Client: This site on a DUF4219 domain-containing protein from Mesangiospermae is crowded with acidic side chains, yet also exposes leucine, methionine and proline. How can a nanobody satisfy the charges while covering the greasy surface?

The target is: MTSKASLNALAPSVFDGINYQVWDVCMEAYLDASDLWEVVSEEYEVPPLSNNPTMAQIKLHNEMRQRKSKAKASLFAVVSSTIFTRIITLKTANEIWNFLKKEYEGNE

The starting nanobody is: QVQLVESGGALVQPGGSLRLSCAASGFTYRSGAMRWYRQAPGKEREWVAGIYRYKNAASYEDSVEGRFTISRDDARNTVYLQMNSLKPEDTAVYYCTKHKPGSPGGPGGRYWGQGTQVTVSS

Computed backbone of the complex, before any changes:
């Protein structure tokens, strides 16, 4: 099993710059179903560990950090190679999402 | 219409406790991450606590950790902030916030409540 396989249940078609409004709605639903929308929709900050964390707190912290990587990878997987070259240097899924909205929302 | 309504603010003595509620209405979606902010007189709004949809993970600003507990009841679409061992520094208007579902527009896409006043006075 790969993270790509677990995210494909409702994945939208690859976004190529056309029909942003449709892609946006489908991609939000996909990210929400994968429990990743909260990482994409805002500037997601994994809270720092407390001063004397338990092993459970450390595990949860690491899982929350992994979700940032998963959200970014999910967005990379659903854009055309042309769009990929425009977003490859962005650091977070939220930055990618905001960029795509800014660049393509009015393209209807 | 989407509304967030905070309640439970009161005047309390140092060392006291309060429970704030944030009731959400007008949504067709499950609650995502919810946050509490506060604004003391003459200061900017500051983050206090958040609860994430993922495993109900909770996080707190350093000065309130160990004293405040955030929780939520998805059936009532309500978030709570239990505040114990209150200090005069906790005096502020407390606000809850939620991201707008379906808004791809970044950080400006939040709903805010009107706030509830908490006053801790000796």
């Amino acid at each position: 099993m790969t993270s790509k396989a677990s995210l494909n249940a409702l994945a939208p078609s690859v976004f190529d710059g056309i029909n942003y409004q449709v892609w946006d709605v489908c991609m939000e639903a996909y990210l929400d179903a994968s429990d990743l929308w909260e990482v994409v929709s805002e500037e997601y900050e994994v809270p720092p560990l407390s001063n004397n964390p338990t092993m459970a707190q450390i595990k949860l912290h690491n899982e929350m950090r992994q979700r940032k990587s998963k959200a970014k990878a999910s967005l990379f997987a659903v854009v055309s190679s042309t769009i990929f070259t425009r977003i490859i240097t962005l650091k977070t899924a939220n930055e990618i999402w905001n960029f795509l909205k800014k660049e393509y929302e009015g393209n209807e | 219409q989407v509304q967030l309504v905070e309640s439970g603010g009161a005047l309390v003595q140092p060392g006291g406790s309060l429970r704030l509620s944030c009731a959400a209405s007008g949504f067709t979606y499950r609650s995502g991450a919810m946050r509490w902010y506060r604004q003391a007189p003459g200061k900017e709004r500051e983050w206090v606590a958040g609860i994430y949809r993922y495993k109900n993970a909770a996080s707190y600003e350093d000065s309130v950790e160990g004293r405040f507990t955030i929780s939520r009841d998805d059936a009532r679409n309500t978030v709570y902030l239990q505040m114990n061992s209150l200090k005069p520094e906790d005096t502020a208007v407390y606000y809850c916030t939620k991201h707008k579902p379906g808004s791809p527009g970044g950080p400006g896409g939040r709903y805010w409540g009107q706030g509830t006043q908490v006053t801790v006075s000796s």

Consultant: Burying a carboxylate costs it water, so it generally needs a charged or hydrogen-bonding partner, while nonpolar surfaces need a close fit. All structures and outcomes here are model predictions, untested by experiment. Numbering runs sequentially along each chain, without an antibody scheme.

Client: Ala33 in the binder's CDR1 only grazes target Glu38 and Glu42. Ala33 to Ile: good idea or bad for binding?

Consultant: Good idea: predicted affinity rises sharply, making this the current lead. The pose shifts, and Ile33 rests against target Glu38, Glu42 and Tyr44, probably filling space that alanine leaves empty.

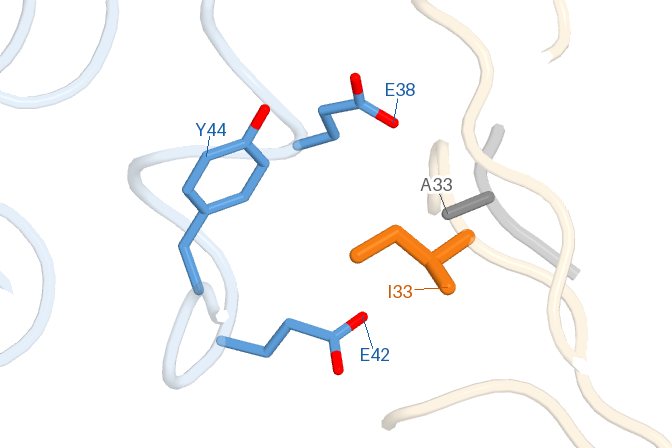
Ala33 to Ile beside target Glu38, Glu42 and Tyr44, with the old side chain gray, the new orange and target residues blue. Throughout, dashed lines are the polar contacts of just the one model drawn; the discussion ignores those that don't recur across predictions.

Client: Binder Gly32 brushes target Glu38. Does Gly32 to Arg at least match the current lead?

Consultant: No, its predicted binding falls short. The arginine forms a salt bridge with target Asp32, but binder Pro101 leaves target Trp37. That loss may outweigh the new charge pair.

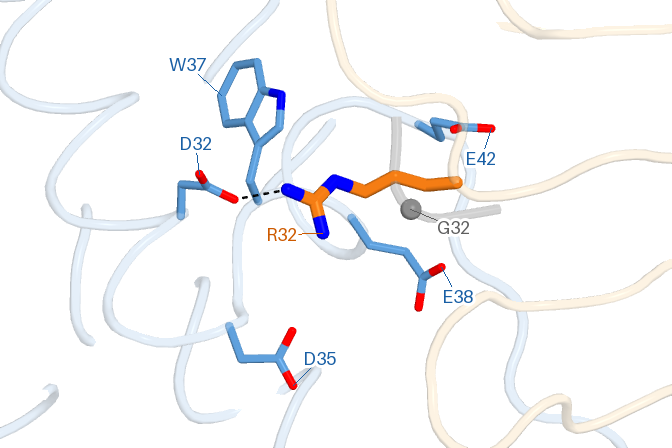
Gly32 to Arg near target Asp32, Trp37 and Glu38.

Client: Binder Arg35 makes a salt bridge with target Glu42. Does Arg35 to Tyr lose affinity?

Consultant: Yes, the predicted loss is large. No reliable pose emerges, which suggests that this acidic patch needs the positive charge.

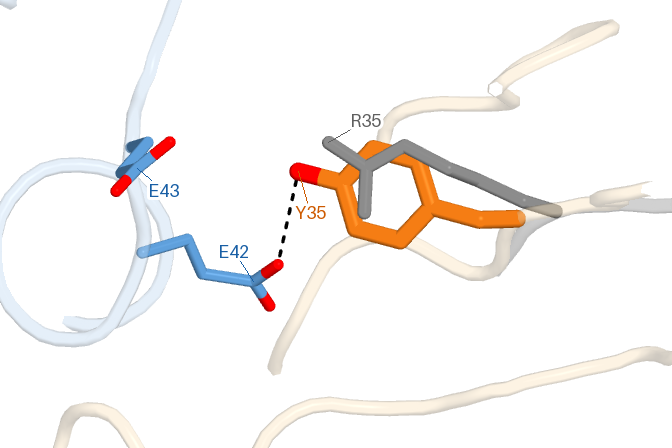
Arg35 to Tyr near target Glu42 and Glu43.

Client: Binder Ser31 skims target Trp37, Ile33 sits against target Glu38, Glu42 and Tyr44, and His99 contacts target Glu42 and hydrogen-bonds to the Ser41 backbone. Do Ser31 to Gly, Ile33 to Met and His99 to Ala together improve affinity?

Consultant: No, computed affinity drops. Met33 gains a backbone hydrogen bond to target Glu42 but gives up Glu38 and Tyr44, while Ala99 loses the bond to target Ser41. Either swap could contribute.

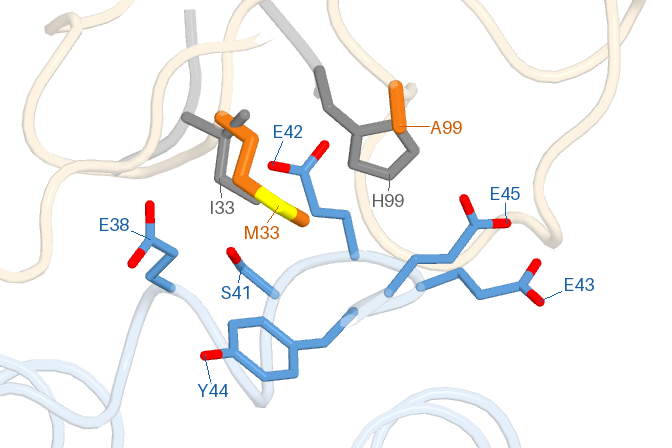
Ile33 to Met and His99 to Ala near target Glu38, Ser41, Glu42 and Tyr44.

Client: What about Gly32 to Arg, beside target Glu38, combined with His99 to Tyr, beside target Ser41 and Glu42: good idea or bad?

Consultant: Good idea: modelled affinity rises, and both swaps join the current lead. Tyr99 lies against target Glu42 and Glu43 and hydrogen-bonds to Asn94 and Asn98, while binder Arg35 switches its salt bridge to target Glu43. Since Arg32 alone does worse, the tyrosine probably drives the gain.

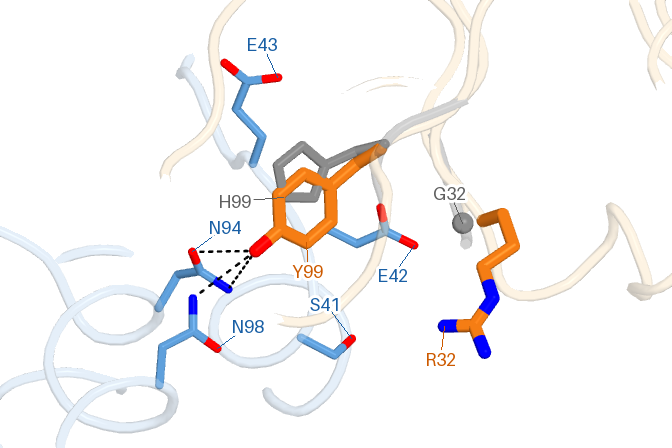
His99 to Tyr and Gly32 to Arg near target Glu42, Asn94 and Asn98, with the old binder laid onto the new pose.

Client: Binder Arg35 now pairs with target Glu43, and Tyr52 contacts target Glu38, Tyr44, Glu45, Pro47 and Met64. Does Arg35 to Tyr with Tyr52 to Leu hold up against the current lead?

Consultant: No, it is predicted to fall far short, with no dependable pose. Tyr35 is already damaging alone, so the leucine's effect is unclear.

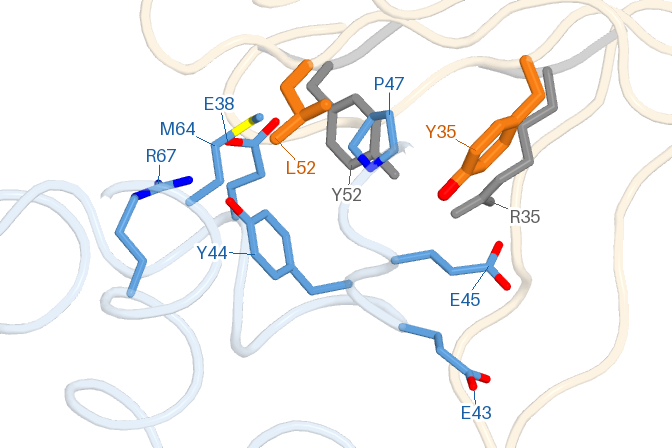
Tyr52 to Leu and Arg35 to Tyr near target Glu43, Tyr44 and Met64.

Client: Binder Arg53 and Arg110 pair with target Asp35 and Glu43 respectively, and binder Ser103 has a backbone hydrogen bond with target Asn98. Do Arg53 to Asn, Ser103 to Thr and Arg110 to Lys cost affinity?

Consultant: Yes, a great deal, by prediction. Both salt bridges disappear, and Thr103 finds no lasting contact. Weaker charge pairing is a plausible cause, though no swap is isolated.

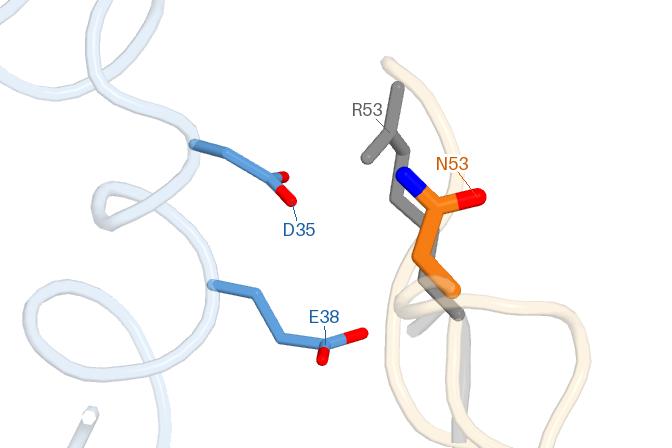
Arg53 to Asn near target Asp35 and Glu38.

Client: Binder Lys55 lies along target Leu60 and pairs with Glu63, while binder Gly102 grazes target Asn98. Tell me whether Lys55 to Met with Gly102 to Asn improves affinity.

Consultant: No, expected affinity drops steeply, and the candidate cannot be placed with confidence. Methionine cannot replace the salt bridge, though losing glycine's flexibility may also matter.

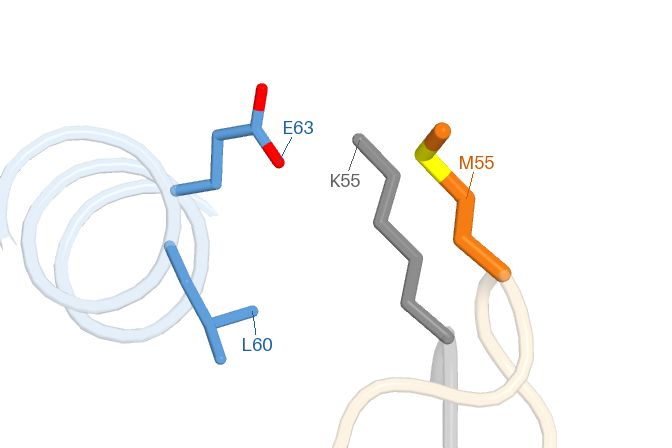
Lys55 to Met near target Leu60 and Glu63.

Client: Take that same lysine, beside target Leu60 and Glu63, on its own. Is Lys55 to Gly a good or bad idea?

Consultant: Bad idea: predicted binding drops sharply. Glycine loses the salt bridge and hardly reaches target Leu60. Lysine likely serves twice here, with a nonpolar stem and a charged tip.

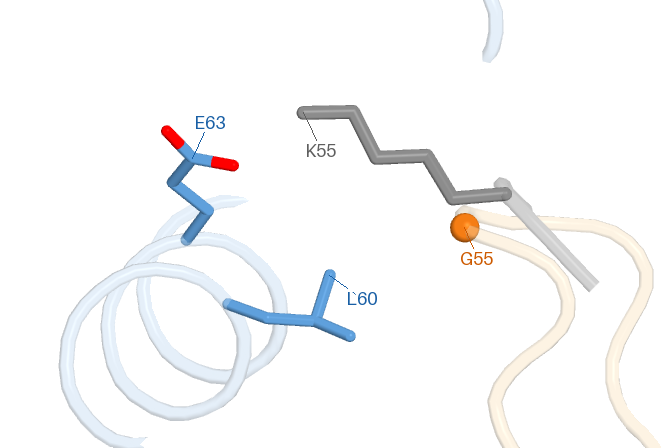
Lys55 to Gly near target Leu60 and Glu63.

Client: Binder Arg32 just reaches target Glu42, and binder Ala57 meets target Leu60 and Met64. I need something as good as the current lead. Does Arg32 to His with Ala57 to Val clear that bar?

Consultant: No, modelled binding falls short. Both positions keep their contacts, so those don't explain it. Elsewhere, binder Arg35 loses its salt bridge and Lys55 leaves target Leu60, perhaps reflecting a small displacement.

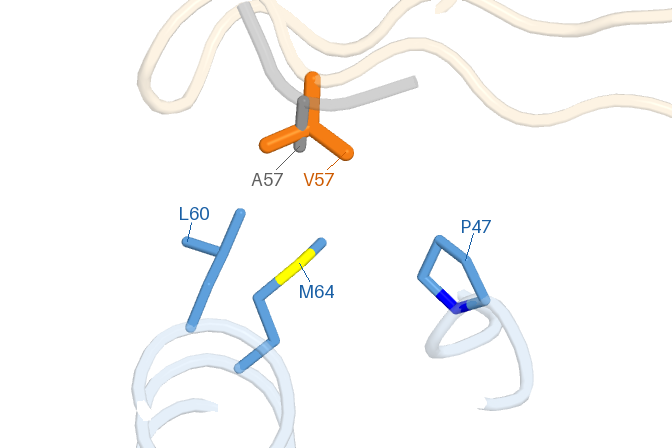
Ala57 to Val near target Pro47, Leu60 and Met64.

Client: Binder Tyr99 hydrogen-bonds to target Asn94 and Asn98, and binder Gly106 has a backbone bond with target Glu43. Does Tyr99 to Phe with Gly106 to Lys lose affinity?

Consultant: Yes, the computed loss is large, and no trustworthy pose remains. Phenylalanine lacks the hydrogen-bonding hydroxyl, and lysine may distort CDR3. Either could be responsible.

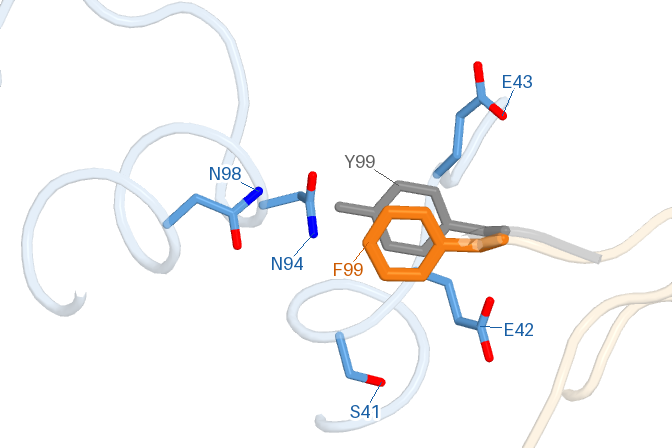
Tyr99 to Phe near target Asn94 and Asn98, with the variant laid onto the earlier pose.

Client: Binder Ser59 touches target Pro47. Does Ser59 to Phe improve affinity?

Consultant: Yes, predicted affinity improves, and this becomes the current lead. The ring spans target Pro47 and Met64, and the binder's framework Trp47 also meets that proline. Covering more nonpolar surface probably explains the gain.

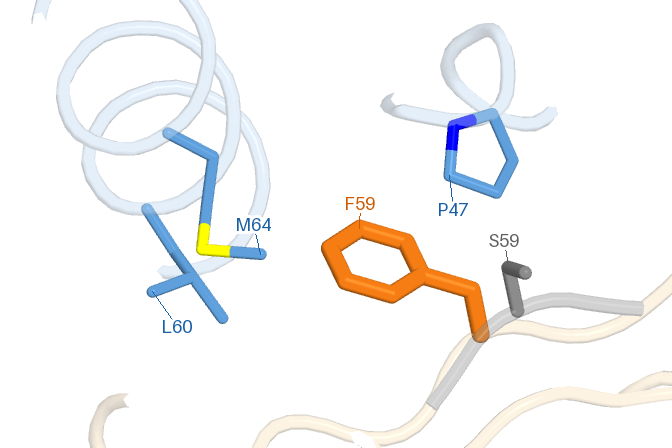
Ser59 to Phe near target Pro47 and Met64.

Client: Binder Arg53 and Tyr54 make backbone bonds with target Glu38. Tyr54 also hydrogen-bonds to target Glu63, as binder Tyr99 does to target Asn94 and Asn98. Arg53 to Phe, Tyr54 to Trp and Tyr99 to His: good idea or bad?

Consultant: Bad idea: expected binding drops greatly. The backbone bonds survive, but those to target Glu63, Asn94 and Asn98 vanish. That points to the tyrosine hydroxyls without singling out either.

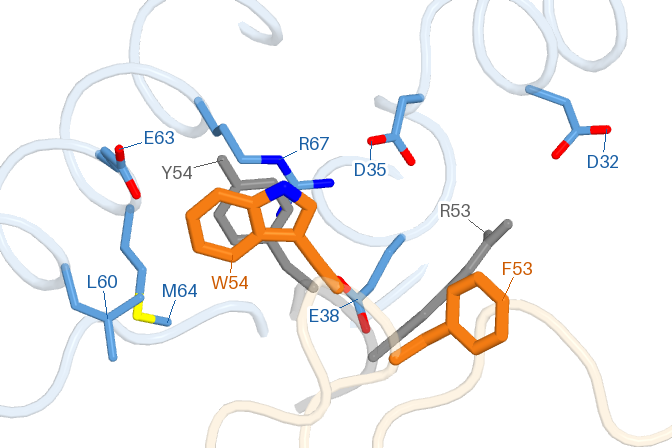
Tyr54 to Trp and Arg53 to Phe near target Glu38, Glu63 and Arg67.

Client: Binder Ser31 has no stable contact, Arg53 has only its backbone bond with target Glu38, and Phe59 covers target Pro47 and Met64. Does a candidate with Ser31 to Leu, Arg53 to Tyr and Phe59 to Tyr match the current lead?

Consultant: Yes, it surpasses it in predicted binding, and all three swaps carry forward. Tyr59 contacts target Val46 and Pro47 and hydrogen-bonds to His61, while binder Arg32 gains a salt bridge with target Asp32. Binder Leu31 still has no steady partner, and Tyr53 keeps the backbone bond. The new polar contacts may help, but the credit cannot be divided.

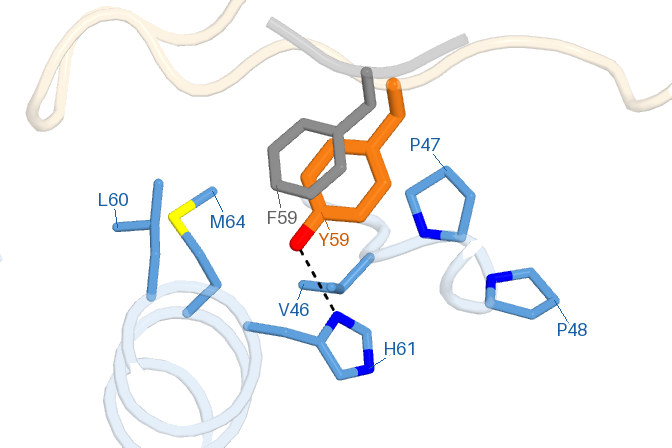
Phe59 to Tyr near target Val46, Pro47 and His61.

Client: Binder Tyr52 contacts target Glu38, Tyr44 and Met64; binder Tyr54 contacts target Asp35, Leu60, Met64 and Arg67; binder Gly105 skims target Glu43. Do Tyr52 to Ala, Tyr54 to Asp and Gly105 to Lys lose affinity?

Consultant: Yes, modelled affinity falls heavily, leaving no credible pose. Removing both rings probably hollows out the interface, and aspartate brings negative charge to an acidic surface.

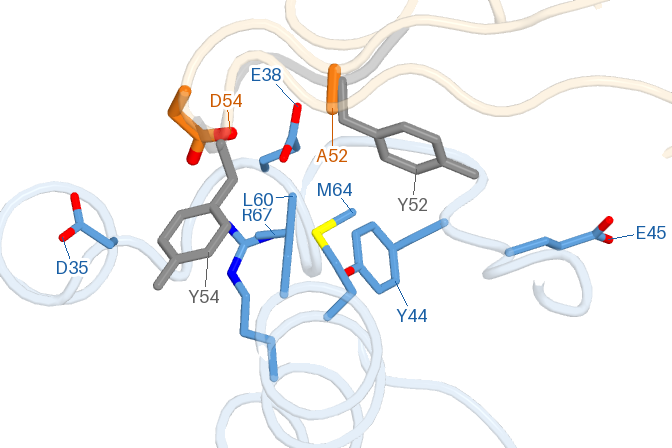
Tyr54 to Asp and Tyr52 to Ala near target Glu38, Tyr44 and Met64, with the variant laid onto the earlier pose.

Client: Binder Tyr59 engages target Val46, Pro47 and His61. Does Tyr59 to Ser improve affinity?

Consultant: No, predicted affinity drops. Serine retains only target Pro47, and binder Trp47 loses its contact there, supporting the inference that this position benefits from a ring.

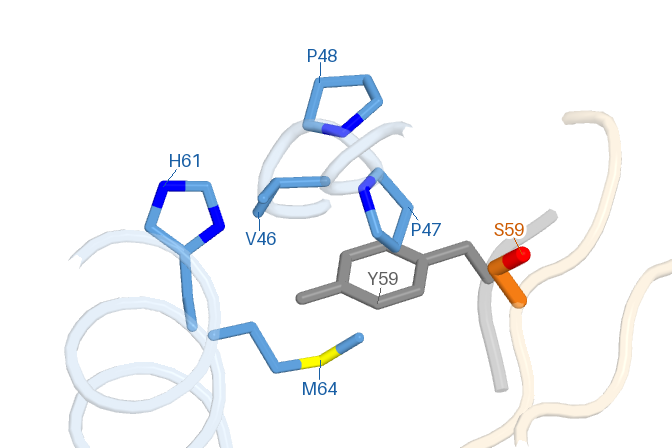
Tyr59 to Ser near target Val46, Pro47 and His61.

Client: Which candidate comes out best overall?

Consultant: The one carrying Leu31, Arg32, Ile33, Tyr53, Tyr59 and Tyr99. It is predicted to bind far better than the start, with a confidently modelled interface.

Its sequence is: QVQLVESGGALVQPGGSLRLSCAASGFTYRLRIMRWYRQAPGKEREWVAGIYYYKNAAYYEDSVEGRFTISRDDARNTVYLQMNSLKPEDTAVYYCTKYKPGSPGGPGGRYWGQGTQVTVSS

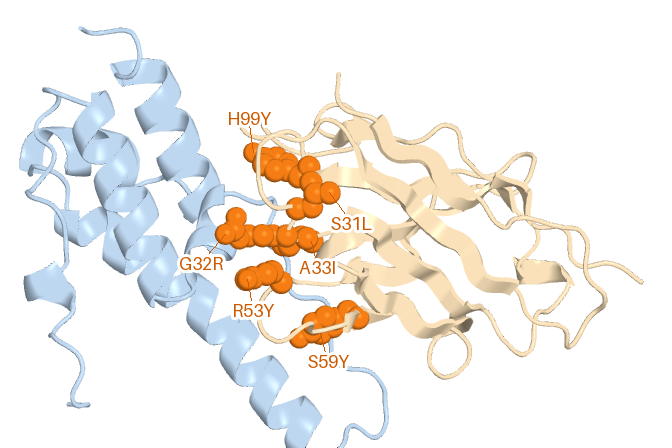
The final complex, with the target pale blue, the binder pale orange and side chains that differ from the start as orange spheres.

Client: So what does this target want from a binder?

Consultant: The predictions favor well-placed positive charges: binder Arg35 and Arg110 at target Glu43, Lys55 at target Glu63, and Lys98 at target Glu42. They also favor close packing, with the binder's branched Ile33 against target Tyr44, and its Tyr52 and Tyr54 rings around target Met64. Tyrosine appears to suit binder positions 59 and 99, where the ring covers surface and the hydroxyl can reach target His61, or Asn94 and Asn98.

They disfavor neutral replacements for binder Arg35 or Lys55 and small side chains at positions 33 and 59. Removing the tyrosines at 52, 54 or 99 also looks costly, though that evidence comes from combined swaps. Avoid adding positive charge merely because the target is acidic: a new salt bridge can come with weaker predicted binding when packing is lost elsewhere.